# A nanobody against a helical face of protoporphyrinogen oxidase

The target was protoporphyrinogen oxidase, an enzyme of heme biosynthesis. The site was a mostly helical surface that mixed charged and aromatic side chains.

Target sequence: MSTIYIPYGTTEGQTAKIAEFIADVVQAHGHQATAADIKDAGDVIPEGCDAVLVGASVHVGKHEKYVGDFVRKNRETLERLPSALFSVSMAAHGDTESAEGYVEKFEEETGWRPAQVGLFSGAIPYTHYGFVKRLIMKRIASSQGSTDTDTSRDYVYTEWDGVKQFAEDFLAKL

Starting nanobody: QVQLVESGGGLVQAEGSLRLSCLVSGDISGISAIGWYRQAPGKQREFVARIYDGNYILYADSVRGRFTISKDNSKKTLYLQMGSLQPEDTAVYYCRLIDHGAYWGQGTQVTVSS

The two are predicted to dock like this:
Amino acid sequence: MSTIYIPYGTTEGQTAKIAEFIADVVQAHGHQATAADIKDAGDVIPEGCDAVLVGASVHVGKHEKYVGDFVRKNRETLERLPSALFSVSMAAHGDTESAEGYVEKFEEETGWRPAQVGLFSGAIPYTHYGFVKRLIMKRIASSQGSTDTDTSRDYVYTEWDGVKQFAEDFLAKL
Amino acid sequence: QVQLVESGGGLVQAEGSLRLSCLVSGDISGISAIGWYRQAPGKQREFVARIYDGNYILYADSVRGRFTISKDNSKKTLYLQMGSLQPEDTAVYYCRLIDHGAYWGQGTQVTVSS
Repeated sequence: MSTIYIPYGTTEGQTAKIAEFIADVVQAHGHQATAADIKDAGDVIPEGCDAVLVGASVHVGKHEKYVGDFVRKNRETLERLPSALFSVSMAAHGDTESAEGYVEKFEEETGWRPAQVGLFSGAIPYTHYGFVKRLIMKRIASSQGSTDTDTSRDYVYTEWDGVKQFAEDFLAKL
Repeated sequence: QVQLVESGGGLVQAEGSLRLSCLVSGDISGISAIGWYRQAPGKQREFVARIYDGNYILYADSVRGRFTISKDNSKKTLYLQMGSLQPEDTAVYYCRLIDHGAYWGQGTQVTVSS
């Protein structure tokens, strides 16, 4: 039995859902897991963790600054323990090269190069948006060639089987 | 404020069945990441099953094939159909919703006799 810590940053909430899903997968295999928003839990990895999975989302080509700050502060621990990054972006759906580029930039900026990286798609929760944001997001989706432009509904692009496999692969290497 | 109310627990013989319900009330928009956890006496709370966005379902290895999770969005109700119950399934079962924080119900007792 291992204790896995899953610190994350999120802007739209999908990274939080992915982090909790990973925690559920870890627990389904008989391990302990805690998913925690860095803003709420603080910027230090708790004592007694056996492994760390860091989550972040990409907005305007960059991961959240406070996730980068967390990684820099905890780099020694992240390099000592089994660790991985999962990156949530619109680009992970259909533009893998851009999604990889965002991660490479994050690695350069933080000095941390995790042995395992997951690239996951987010969601467009139109029904949670105000009118102006709904129009902006519809134009962005359309400019990227998406036909998922009915703003009266939410669109979820996260491929949960892939997230499950990422978590299971990580557990297999502990 | 969101409230989660579990029901349907009780005493059942081994190999029996029960159906749990969780009614969600309050101002939360949609039910998108909701599931069941359980806690047996003297043990840590453990994952049982959850429904995620796009109706993806994850089961704990210990219940796969015996339990079925489902939901009715119009009634804002989550269900857990439990079959082939064993004494090891005896626990308080909790409904949990994740949206802007973790919300827990008060729990419903399931007791499986030998």

All structures and changes in binding described here came from computation, not from experiment. Residues are numbered sequentially along each chain, without an antibody numbering scheme. Each variant carried substitutions in the parent sequence, meaning the best nanobody up to that point.

## The edges of CDR1 and CDR3

S29→P changed a CDR1 serine that had no steady contact with the target. The substitution was predicted to stabilize the complex and entered the parent sequence. Proline made no lasting contact either, but binder D99 gained a salt bridge to target K17, suggesting an indirect effect through loop shape.

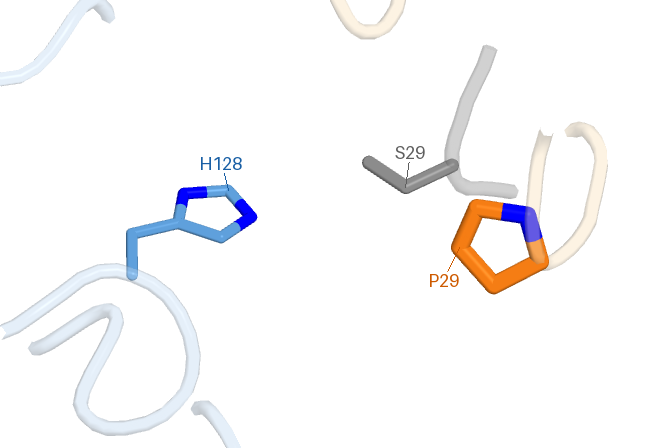
S29→P near target H128, with the old side chain gray, the new one orange and the target blue. Only one of the repeated predictions is pictured each time, with dashes for its possible hydrogen bonds; a bond that most other predictions lack is treated as absent in the text.

G101→R replaced a CDR3 glycine that also lay off the interface. Predicted stability hardly moved, and glycine was kept. The arginine found no partner, and the bridge from binder D99 to target K17 disappeared, hinting that it was worth little.

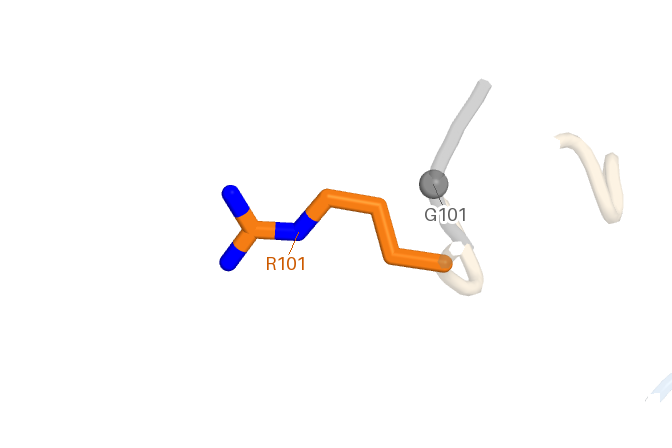
G101→R, with no target residue close enough to draw.

## CDR2 and the target's aromatic patch

Y52→F + Y56→D altered two tyrosines that rested against target F21 and W160. Y52 also hydrogen-bonded to target D24, and Y56 to target D161. The pair was predicted to destabilize the complex greatly and was dropped. No reliable pose emerged. Plausibly, phenylalanine lacked a needed hydroxyl, or aspartate brought negative charge too near D161.

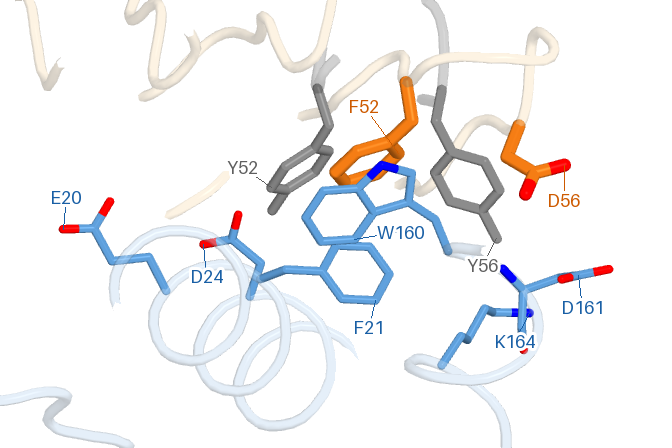
Y52→F + Y56→D among target F21, D24, W160 and D161.

D53→E lengthened an aspartate that formed a salt bridge with target K17, touched V156 and W160, and made a backbone hydrogen bond with W160. The computed effect was neutral, so aspartate stayed. Glutamate preserved both polar interactions, which probably explained the tolerance, although binder D99 again let go of K17.

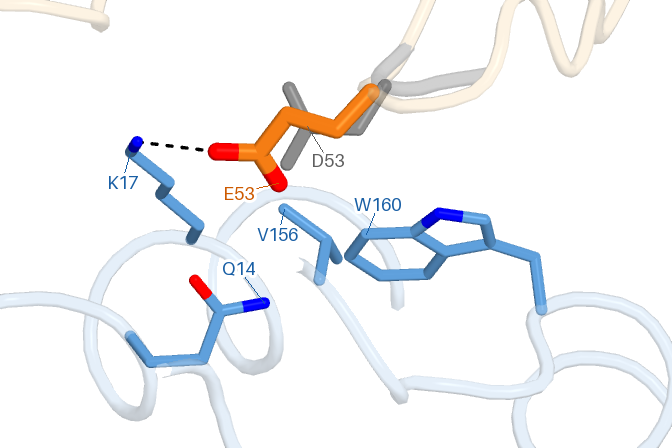
D53→E beside target K17, V156 and W160.

D53→N + Y56→R changed that partner of target K17 along with the tyrosine lying on F21, W160 and D161. A large destabilization was predicted, and the variant was set aside. Its placement was uncertain, but losing the negative charge, the aromatic ring or both could have been responsible.

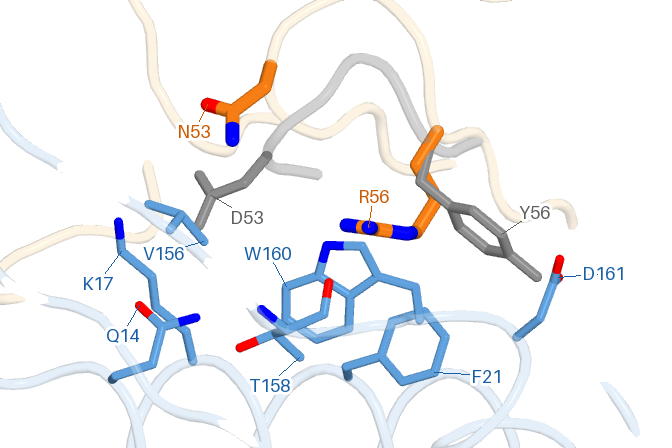
D53→N + Y56→R laid onto the parent's pose, near target K17, F21, W160 and D161.

Y56→F + L58→W removed the hydroxyl that bonded to target D161 and enlarged a leucine touching target D24, V25 and K164. This combination was predicted to destabilize the complex severely and was not kept. With no dependable structure, a lost hydrogen bond could not be distinguished from crowding by tryptophan.

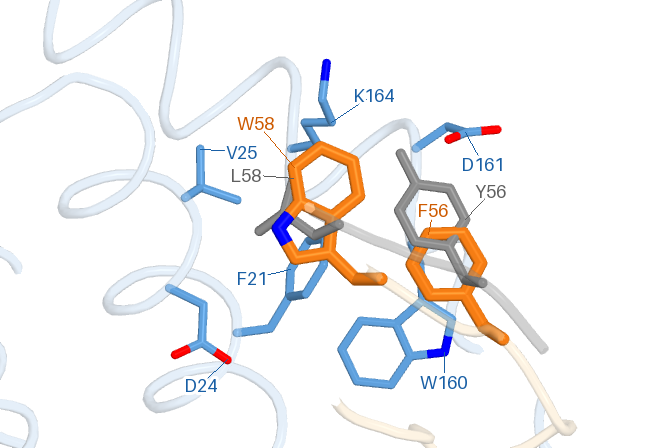
Y56→F + L58→W facing target F21, V25, W160, D161 and K164.

## The loops across H128, E20 and W160

I98→Y + H100→R exchanged two CDR3 residues, the first lying against target K17 and E20 and the second against target H128. Together they were predicted to stabilize the complex, and both joined the parent sequence. The new side chains had the same neighbors, while binder D99 lost its bridge to K17. Tyrosine may have covered the long side chains of K17 and E20 more fully, but neither substitution was tested alone.

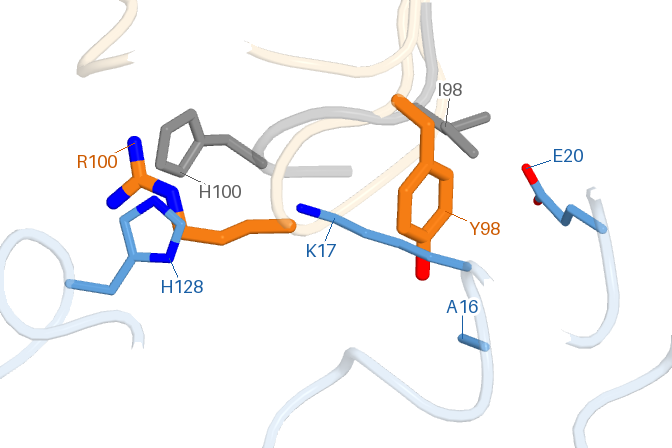
I98→Y + H100→R alongside target A16, K17, E20 and H128.

Y56→I put a branched aliphatic side chain in place of the ring contacting target F21, W160 and D161. By itself, it was predicted to destabilize the complex sharply, so tyrosine remained. The nanobody could not be placed with confidence. Hydrophobicity alone was apparently insufficient where tyrosine had offered both a flat face and a hydrogen bond.

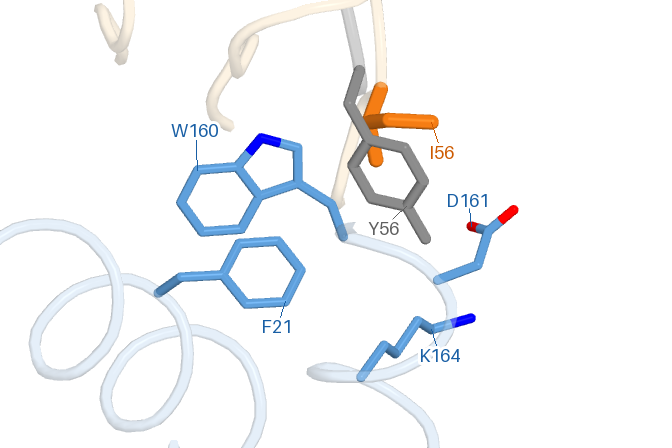
Y56→I next to target F21, W160, D161 and K164.

P29→L revisited the CDR1 proline, which had no regular target partner. Modelled stability stayed about level, and proline was retained. Leucine reached target H128 without evident benefit. Since it served about as well, proline's rigidity was probably not the only way to improve on serine.

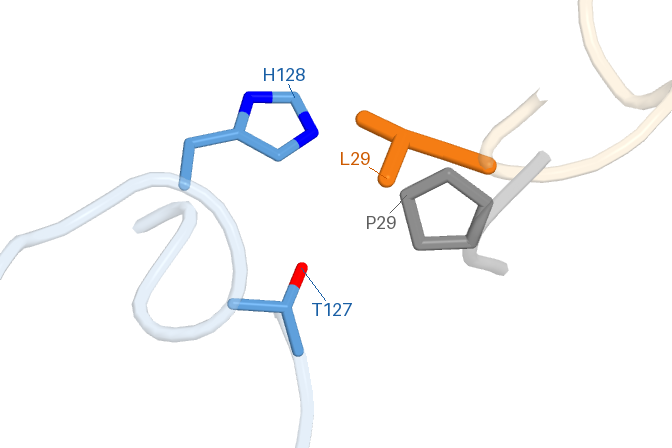
P29→L near target T127 and H128.

R96→A removed a CDR3 salt bridge to target E20. The complex was predicted to be about as stable as before, and the parent sequence stood. Alanine made no steady contact, and binder R50 also lost its bridge to E20. These ion pairs may have barely repaid the cost of taking charged groups out of water.

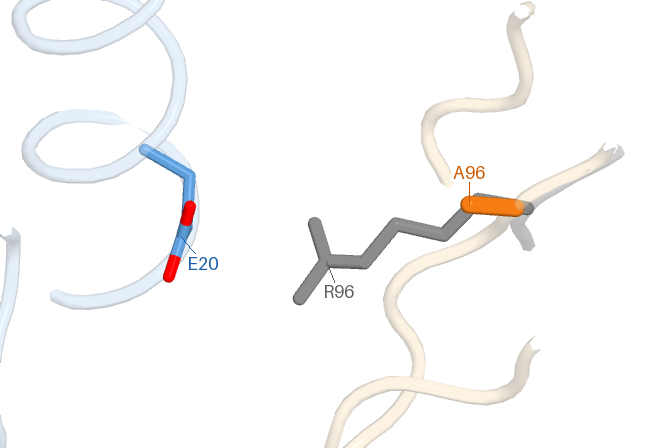
R96→A opposite target E20.

R50→H + Y56→N replaced the CDR2 arginine that bridged target E20 and D24, plus the tyrosine on F21, W160 and D161. The prediction was a much less stable complex, and both substitutions were discarded. No trustworthy pose was found. Losing the ring could have sufficed, as Y56→I suggested, leaving the cost of histidine unknown.

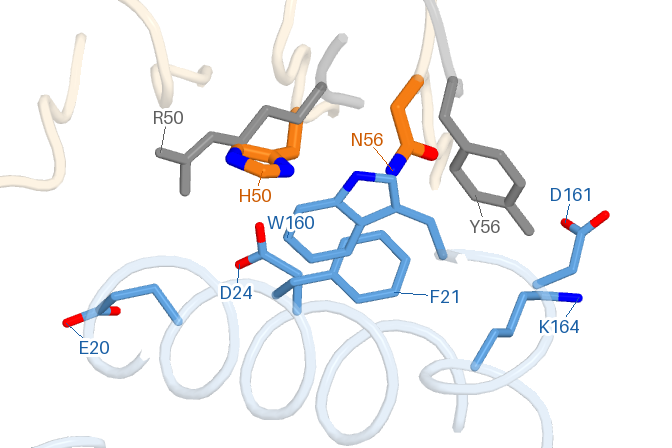
R50→H + Y56→N with target E20, F21, D24, W160 and D161.

Y52→K + R100→K substituted lysines for the tyrosine contacting target F21, D24 and W160 and the arginine contacting target H128. The variant was predicted to destabilize the complex heavily and went no further. Its contacts were unresolved. A flexible, charged chain seemed a poor match for the aromatic patch, though R100→K may have contributed.

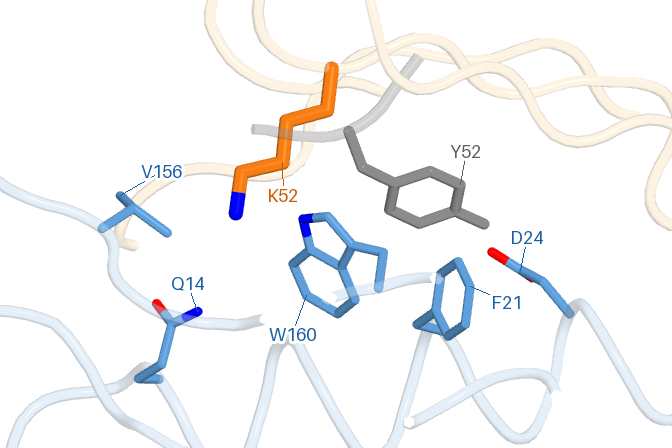
Y52→K laid onto the parent's pose, near target F21, D24, V156 and W160.

## CDR1 and the base of CDR3

A33→N added a polar amide at a CDR1 position without steady target contact. It was predicted to stabilize the complex strongly and was carried forward. Asparagine only grazed target K17, while binder framework residue Y37 settled against target D24. These small changes did not explain so large a gain, though a subtle reseating of the nanobody was possible.

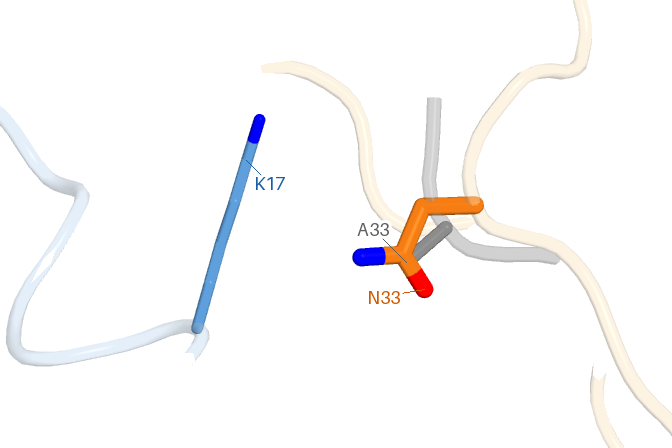
A33→N beside target K17.

A102→G took the methyl group from a CDR3 residue with no persistent target contact. Marked destabilization was predicted, so alanine was kept. Glycine made no contact either, but binder Y37 lost its packing against target D24, and binder R100 left target H128. Added backbone freedom may have loosened the loop and its surroundings.

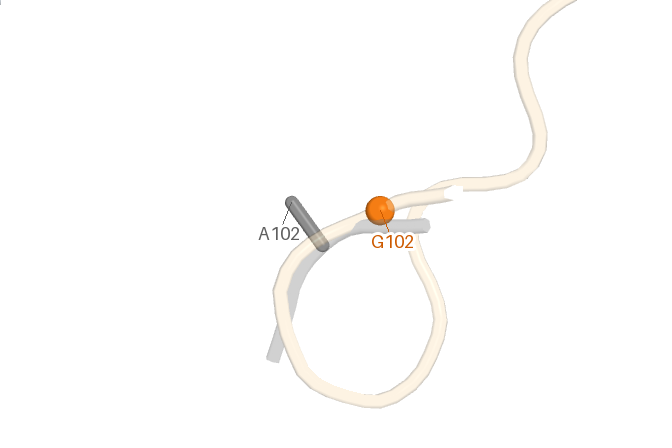
A102→G, with no target residue within drawing distance.

I28→V shortened a CDR1 side chain that did not engage the target. Computed stability was essentially unchanged, and isoleucine stayed. Valine likewise had no partner, and probably filled a similar structural role.

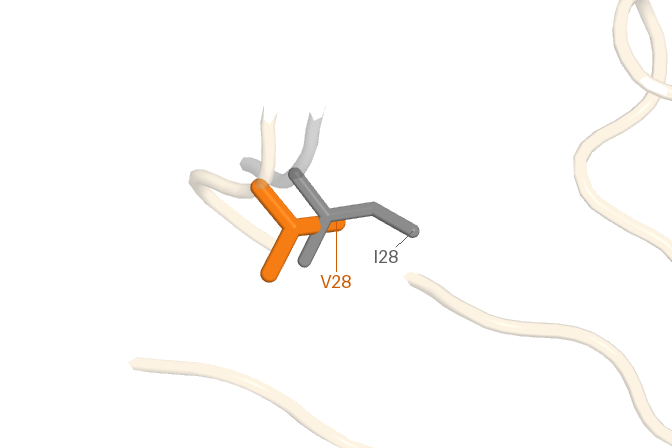
I28→V, with no target residue near enough to show.

S32→N enlarged another CDR1 residue lacking a steady contact. It was predicted neither to stabilize nor to destabilize the complex appreciably, and was not adopted. The amide gained no contact, suggesting that asparagine's benefit next door was specific to that position.

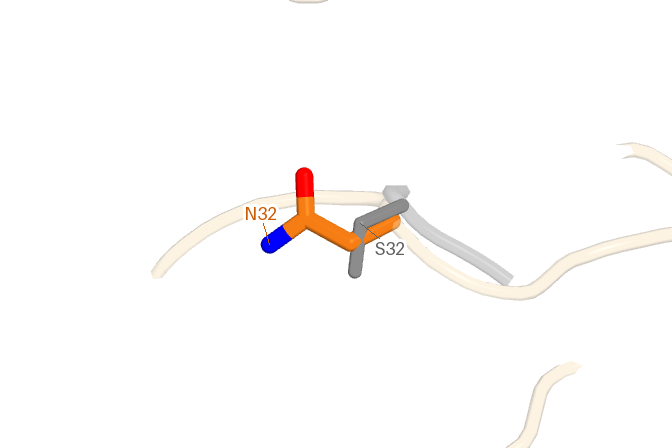
S32→N, with no target residue in close range.

## The whole interface

The best design combined S29→P + A33→N + I98→Y + H100→R. It was predicted to form a far more stable complex than the starting nanobody, with a confidently modelled interface.

Final nanobody: QVQLVESGGGLVQAEGSLRLSCLVSGDIPGISNIGWYRQAPGKQREFVARIYDGNYILYADSVRGRFTISKDNSKKTLYLQMGSLQPEDTAVYYCRLYDRGAYWGQGTQVTVSS

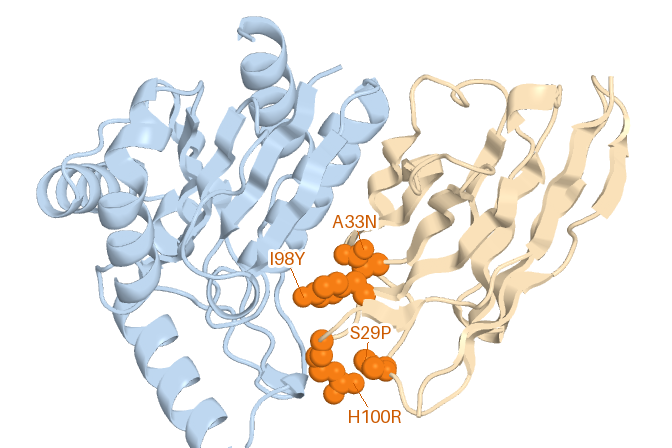
The final complex, with the target pale blue, the binder pale orange and the side chains that differ from the start as orange spheres.

The predictions favored keeping binder Y52 and Y56, with their rings against target F21 and W160 and hydrogen bonds to D24 and D161. Every variant that altered either fared far worse, although only Y56 was changed alone. Around them, binder R50 paired with target E20 and D24, L58 met V25 and K164, and framework Y37, F47 and D61 lined the helix from D24 to A28. Binder position 53 accepted either acidic residue opposite target K17, whereas the salt bridge from R96 appeared dispensable.

The predicted gains came from outside CDR2: proline or leucine at binder position 29, asparagine at 33, and tyrosine at 98 together with arginine at 100. The predictions argued against replacing the CDR2 tyrosines, putting glycine at 102, or judging a substitution by its salt bridges alone.